Q: The target is a DUF2521 domain-containing protein from Bacillaceae, possibly just one domain of it.

Target sequence: MNVITTFEDRRRKKQWNFERQVLRKLSLSKIRGYIHMHFPSVFEKHQKLGSSFAEDACIDFAIDAYLLGAEFSRFGYYGETEVLVRRRCQEEYNEQINHLYDQLSGWLFKYEQDDHFFALCESFILFWWEKGFQEGEKRYRMKLN

Starting antibody Fv, with heavy and light chains each numbered sequentially: VH: EVQLQESGPSLVKPSQTLSLTCSVTGDSTKNDIISWIRKFPGNKLEYMGYIYDEDYPEYHPSLKSRISITRDTSKNQYYLQLNSVTTEDTATYYCASLNKLVWGAGTTVTVSS VL: DIVLTQSPATLSVTPGDSVSLSCRASQSVGVHLHWYQQKSHESPRLLIKYASILESGIPSRFSGSGSGTDFTLSINSVETEDFGMYFCQQAFSFPPTFGGGTKLEIK

Predicted starting complex, target first:
Amino acid sequence: MNVITTFEDRRRKKQWNFERQVLRKLSLSKIRGYIHMHFPSVFEKHQKLGSSFAEDACIDFAIDAYLLGAEFSRFGYYGETEVLVRRRCQEEYNEQINHLYDQLSGWLFKYEQDDHFFALCESFILFWWEKGFQEGEKRYRMKLN
Amino acid sequence: EVQLQESGPSLVKPSQTLSLTCSVTGDSTKNDIISWIRKFPGNKLEYMGYIYDEDYPEYHPSLKSRISITRDTSKNQYYLQLNSVTTEDTATYYCASLNKLVWGAGTTVTVSS
Amino acid sequence: DIVLTQSPATLSVTPGDSVSLSCRASQSVGVHLHWYQQKSHESPRLLIKYASILESGIPSRFSGSGSGTDFTLSINSVETEDFGMYFCQQAFSFPPTFGGGTKLEIK
Repeated sequence: MNVITTFEDRRRKKQWNFERQVLRKLSLSKIRGYIHMHFPSVFEKHQKLGSSFAEDACIDFAIDAYLLGAEFSRFGYYGETEVLVRRRCQEEYNEQINHLYDQLSGWLFKYEQDDHFFALCESFILFWWEKGFQEGEKRYRMKLN
Repeated sequence: EVQLQESGPSLVKPSQTLSLTCSVTGDSTKNDIISWIRKFPGNKLEYMGYIYDEDYPEYHPSLKSRISITRDTSKNQYYLQLNSVTTEDTATYYCASLNKLVWGAGTTVTVSS
Repeated sequence: DIVLTQSPATLSVTPGDSVSLSCRASQSVGVHLHWYQQKSHESPRLLIKYASILESGIPSRFSGSGSGTDFTLSINSVETEDFGMYFCQQAFSFPPTFGGGTKLEIK
């Protein structure tokens, strides 16, 4: 147990350090700005108690998408296209889209819940996934150079 | 409904600083994203930058070294400064809300000796 | 930056004609594409938001379609008040960018 346990502890610490480094480039204010540009139907029409909860949820989804992109960015650095890399995490990527849609649809009027709004959720997750992927690739490039 | 109006000089000399004000009235909120956009002769539109809430502004990379966007929340006003202008900065300048998709009336600025 | 290419640059038509204006993005913008009209000496006016949603107060002869990289603004039976410049704008990624515009003019 000794050597194997120590190796796994160092691997977890390396993963934590990597995530910390890529998160340094992430600004909560930029995430909030993007949320309000991206989902005006949720935030401009709903000034009731729940709008801060919706914003907090969007922030969490943006961070999670960003970290997912960064986690898989090594495959992009080694030559795979973004499309191929996303297929490696397709199940979790799609779950993030579905969970975001489910979370936000509770704040919409009935006539605003449609395939168009689902496409907004898809593009939100894609945007932050790509940002994390790009920052993770940059991190790998800096370490090898 | 929100209304935006630009104000400032119509003529600025080369090498000076262009200073413009955007006054926002109506149903504005703290979550509004106010930006500056300019239209050159020939109808080309250029996004210059934006400011959101208490964060620092975000600028187009080509302008980063000479642009400043600031705000005064008590007056609901937003300010553009563009340093070291040249005749190439002659344009109609707009402020706009990126989240509400509403534009101000625009103000034409000529940079000339 | 995401480049938006509008075509044609100029479209000469007679009132009553139906026209289509194209906007192509250098990468996918999903449905985050807006269409504006700008007449001489006026500020831009929002026509279509999110590729296909008609803005309140805009005549129903205007419509938008597309997603991803290829977008179309359609005007069914052009009226004399419709002549002017038309711009597309993407709001998918910072910075927002604009197309070069299409001038709709009388033949």

A: Every structure here is a prediction, and every binding outcome is computed from those structures rather than measured.

Q: The first trial is heavy N31G, in CDR-H1. What does it do?

A: Predicted affinity is lower. Heavy N31 rests against target H36, and with glycine there the model cannot place the antibody with confidence. Glycine removes the side chain and loosens the backbone, either of which could weaken the loop's hold on the target helix. The starting sequence remains the working design.

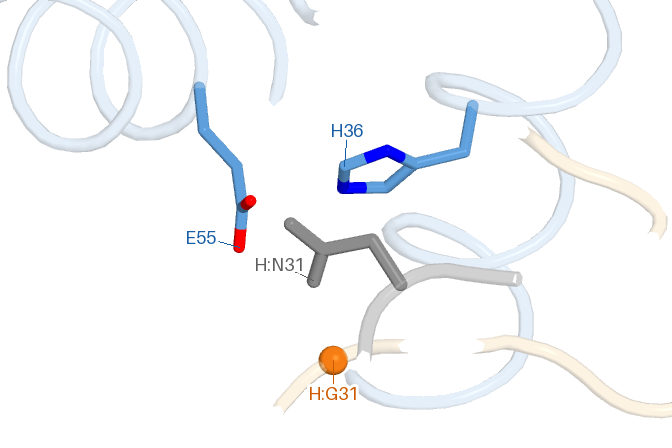
Heavy N31G near target H36 and E55, with the old side chain in gray, the new one in orange and target residues in blue. Here and below, any dashes link polar atoms that lie close in one sampled model; the discussion ignores those that don't recur across predictions.

Q: What about heavy I33M + light G30Q, one mutation in each chain's first CDR?

A: The pair is more likely to bind, by the model. Heavy I33 touches target G33, H36 and M37, while methionine keeps G33 and H36 and lets go of M37. Light G30 has no lasting contact, but glutamine reaches target S123 and hydrogen-bonds to it, a natural pairing of amide and hydroxyl.

The pose also shifts. Heavy Y50 takes over from heavy Y52 against target G33, and the backbones of light F92 and F94 gain hydrogen bonds to target H38 and Y34, respectively. Heavy N31 leaves target H36, and light V31 leaves target H116. With so much moving, neither mutation can take the credit alone. Both enter the working design.

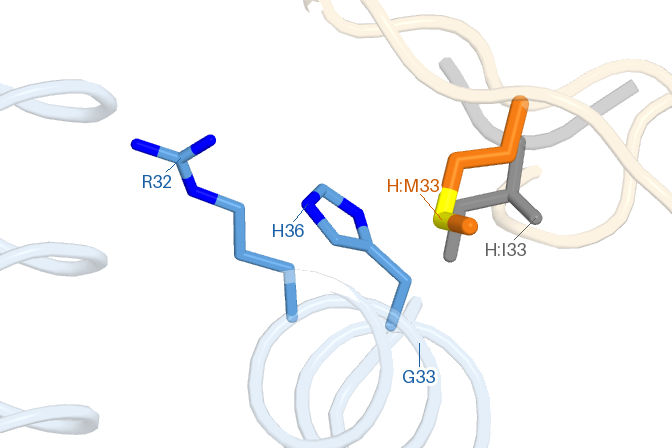
Heavy I33M with target R32, G33 and H36, the old binder superimposed on the new pose.

Q: How does heavy L98D + light S93V fare, in the two CDR3 loops?

A: Predicted affinity is much lower, and no reliable pose emerges. Heavy L98 lies against target M37, a good match of hydrophobic side chains, whereas light S93 only grazes target Y34 and M37. A charged aspartate beside methionine is a plausible cause, though the valine may contribute too. The working design is unchanged.

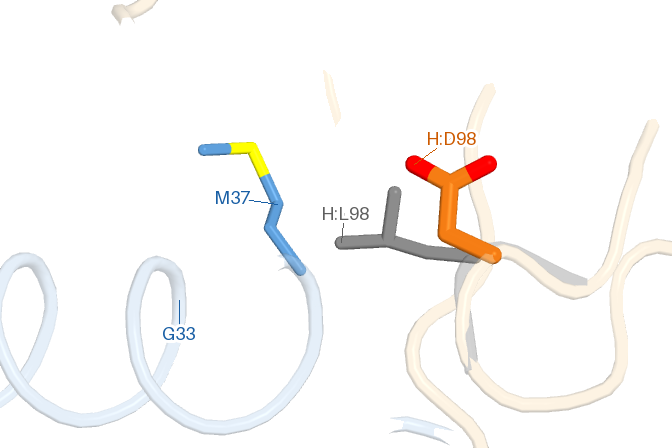
Heavy L98D beside target G33 and M37, the variant superimposed on the earlier design's pose.

Q: And heavy L98Q + heavy N99F, neighbors in CDR-H3?

A: This variant is far less likely to bind, by the model, and its placement is uncertain. Glutamine puts a polar group where heavy L98 meets target M37, and phenylalanine adds a bulky ring where heavy N99 meets target P40. Either could spoil the loop's fit, and neither is kept.

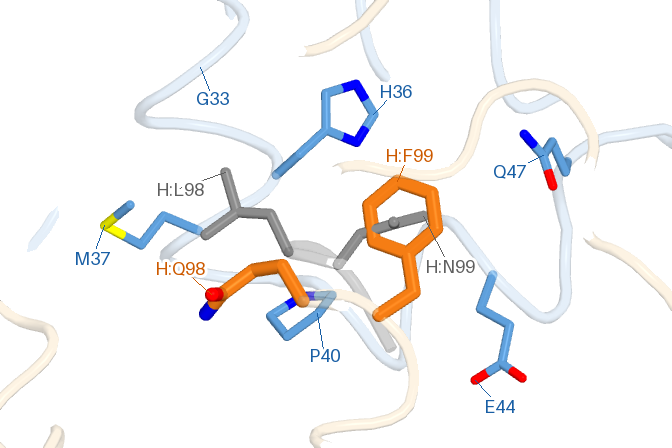
Heavy N99F and L98Q among target G33, H36, M37, P40, E44 and Q47.

Q: What happens with heavy L98M + light F92N?

A: Predicted affinity is far lower, with no dependable pose. Methionine preserves the hydrophobic character facing target M37 but differs from leucine in shape. Light F92, in CDR-L3, lays its ring against target F127 and hydrogen-bonds to target H38 through its backbone. Asparagine could in principle keep that bond, but it cannot supply the ring. The two effects cannot be separated, and both mutations are dropped.

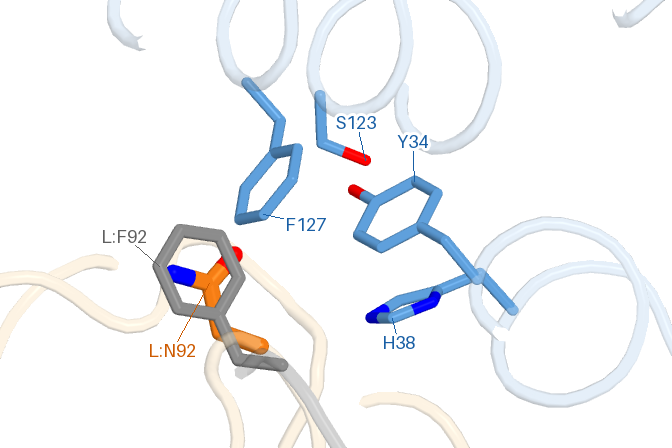
Light F92N with target Y34, H38, S123 and F127.

Q: Next is light Y50D, in CDR-L2. What is the result?

A: Predicted affinity is much higher. The tyrosine touches target P40, H116 and L120 and hydrogen-bonds to the backbone of target H38. Aspartate gives up P40 and H38, stays against H116 and L120, and forms a hydrogen bond to H116, whose imidazole is a good partner for a carboxylate.

CDR-H3 gains as well: heavy L101 now meets target P40, and heavy N99 makes a backbone-to-backbone hydrogen bond with target S41. Removing the large ring may let that loop settle closer to the target. Light Y50D joins the working design.

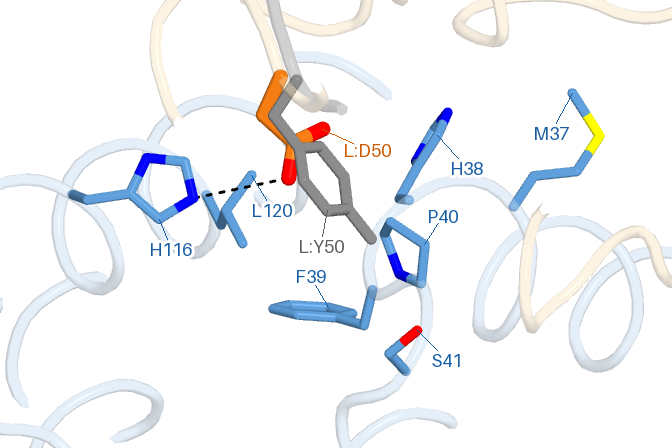
Light Y50D with target M37, H38, F39, P40, S41, H116 and L120.

Q: What comes of heavy N31L + heavy E58D, in CDR-H1 and CDR-H2?

A: By the model, the antibody is much less likely to bind, and it has no trustworthy pose. In the working design, heavy N31 hydrogen-bonds to target Q47, which a leucine side chain cannot do. Heavy E58 lies against target K30, and aspartate keeps the complementary charge with a shorter reach. Either change might be responsible, so the working design stays as it is.

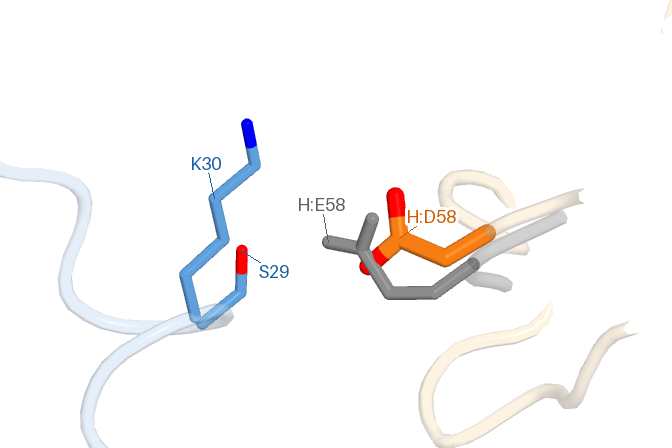
Heavy E58D near target S29 and K30, the variant superimposed on the earlier design's pose.

Q: What does heavy L98F do by itself?

A: Predicted affinity is far lower, and the model cannot settle on a pose. This time the loss belongs to heavy position 98 alone. Phenylalanine is hydrophobic like leucine, so that property is evidently not enough beside target M37. A need for leucine's particular size and shape would fit this result and the earlier ones with aspartate, glutamine and methionine, although those came with second mutations. Leucine stays.

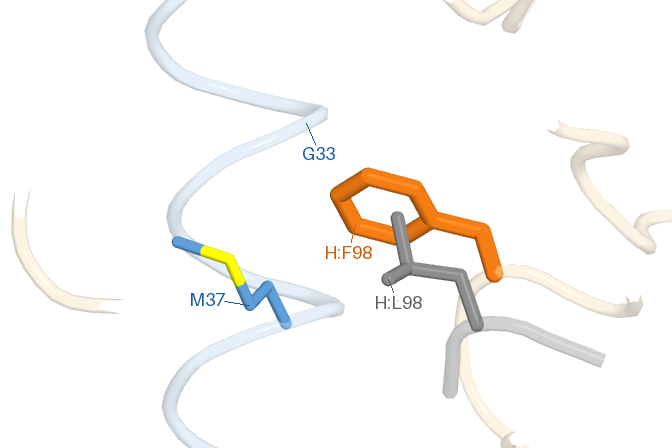
Heavy L98F beside target G33 and M37.

Q: How about light S93Y, in CDR-L3?

A: The model makes it more likely to bind. Where serine only brushes target Y34 and M37, tyrosine reaches target F127 and hydrogen-bonds to target E130. An aromatic ring tipped with a hydroxyl seems well suited to a spot where a phenylalanine sits next to an acid. Neighboring light F92 also gains contact with target H38 and S123, while light D50 loses target L120. The working design takes on light S93Y.

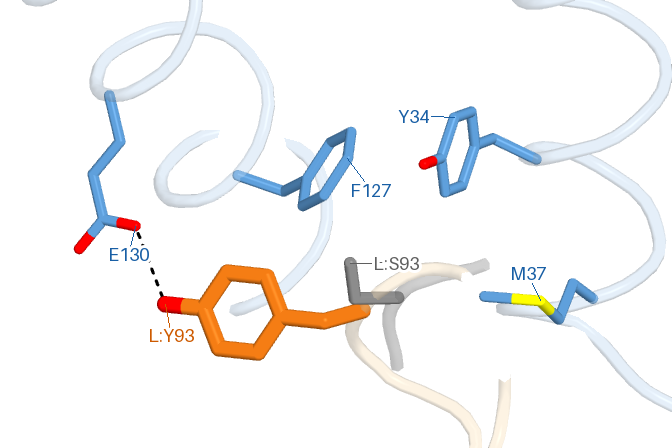
Light S93Y with target Y34, M37, F127 and E130.

Q: One position along, what does light F94N do?

A: Predicted affinity is much lower. Light F94 sits against the ring of target Y34, and asparagine holds no consistent contact. Across the interface, heavy L98 loses target M37, heavy L101 loses target P40, and heavy N99 loses its backbone bond to target S41. New contacts form, from heavy N31 to target H36, heavy M33 to target M37 and light V31 to target A119, but apparently do not compensate. The ring may help hold the whole antibody in position, and it is retained.

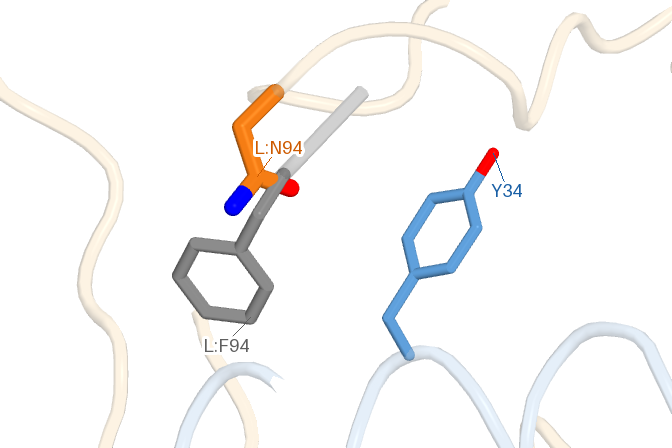
Light F94N beside target Y34.

Q: And light F94R?

A: It is far less likely to bind, by the model, which finds no convincing pose. Arginine is large and can in principle stack on a tyrosine, but it is also charged and flexible. Together with the asparagine result, this suggests that target Y34 favors a nonpolar, probably aromatic partner. The working design keeps light F94.

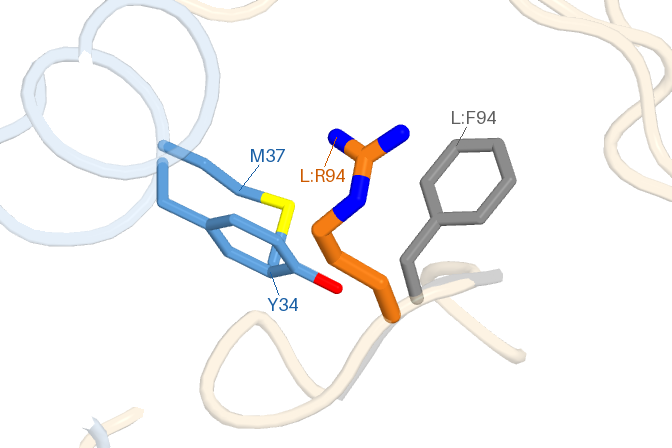
Light F94R near target Y34 and M37, the variant superimposed on the earlier design's pose.

Q: What is the effect of light I53H, in CDR-L2?

A: Predicted affinity is about the same. Histidine leans on target H116 as isoleucine does, and light D50 regains its contact with target L120. The position seems to accept either an aliphatic side chain or a polar ring. With no clear gain, isoleucine stays.

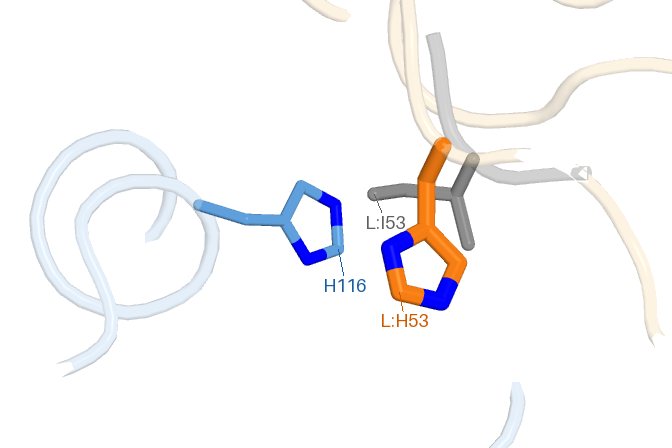
Light I53H beside target H116.

Q: What about light F92Y?

A: The model rates it about as likely to bind as the working design. Tyrosine preserves the contacts with target H38, S123 and F127, including the backbone hydrogen bond to H38, and adds hydrogen bonds to the backbone of S123 and F127. However, light Y93 loses its bond to target E130. The gains and the loss may offset each other, and the mutation is not carried forward.

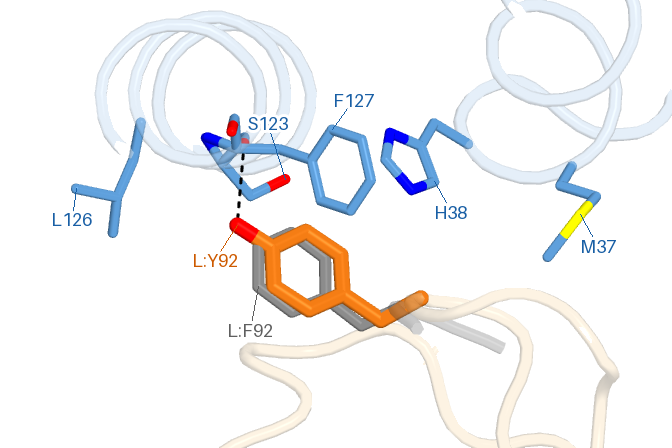
Light F92Y with target M37, H38, S123, L126 and F127.

Q: How does heavy Y52E turn out, in CDR-H2?

A: Predicted affinity is far lower, and the pose becomes unreliable. Heavy Y52 lies against target R32 and H36 and hydrogen-bonds to H36. Glutamate might seem a good partner for the arginine, but it removes a broad, flat surface, and its charge may sit badly with nearby target E55. Tyrosine remains.

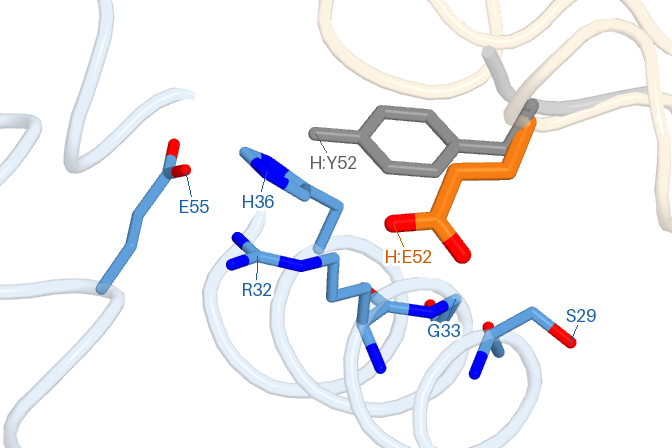
Heavy Y52E among target S29, R32, G33, H36 and E55, the variant superimposed on the earlier design's pose.

Q: And heavy Y52H + heavy N99S?

A: Predicted affinity is essentially unchanged. Histidine keeps the contact with target R32 but loses both the contact and the hydrogen bond with target H36, while heavy M33 gains a contact with R32. Serine, like asparagine, touches H36 and keeps the backbone bond to target S41, which needs no particular side chain. Set beside the glutamate result, this suggests that a ring matters more at heavy 52 than the hydrogen bond does, though the paired mutation leaves some doubt. Neither is adopted.

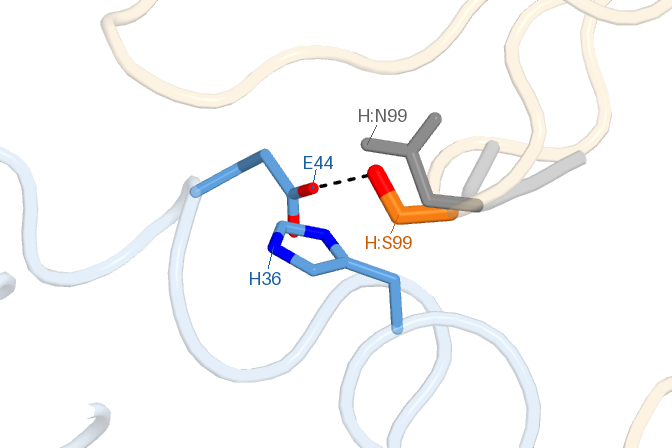
Heavy N99S with target H36 and E44.

Q: Which design is best overall?

A: The working design with heavy I33M + light G30Q + light Y50D + light S93Y. Its predicted affinity is much higher than that of the start, and the model is confident in its interface.

Final sequence: VH: EVQLQESGPSLVKPSQTLSLTCSVTGDSTKNDMISWIRKFPGNKLEYMGYIYDEDYPEYHPSLKSRISITRDTSKNQYYLQLNSVTTEDTATYYCASLNKLVWGAGTTVTVSS VL: DIVLTQSPATLSVTPGDSVSLSCRASQSVQVHLHWYQQKSHESPRLLIKDASILESGIPSRFSGSGSGTDFTLSINSVETEDFGMYFCQQAFYFPPTFGGGTKLEIK

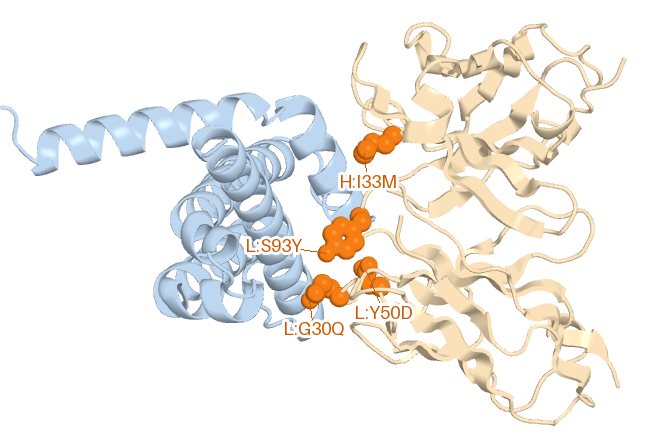
The whole final complex, with the target in pale blue, the binder in pale orange and the side chains that differ from the start as orange spheres.

Q: What does this target want from a binder?

A: Along the target helix from S29 to H38, the predictions favor closely fitted nonpolar and aromatic side chains: leucine at heavy 98 against M37, phenylalanine at light 94 against Y34, and a ring at heavy 52 against R32, with tyrosine also reaching H36. Around target F127 they favor phenylalanine or tyrosine at light 92, and tyrosine at light 93, which can also bond to target E130.

At light 50 they favor aspartate over tyrosine, giving a hydrogen bond to target H116 and perhaps leaving room for CDR-H3 at target P40 and S41. Light Q30 at target S123 and heavy M33 at target G33 and H36 are favored as a pair. Light 53 appears tolerant, and heavy 99 seems to accept a small polar residue.

The predictions argue against glycine at heavy 31, glutamate at heavy 52, and polar or charged replacements at light 94. They also discourage replacing heavy L98, where even hydrophobic phenylalanine gives much lower predicted affinity.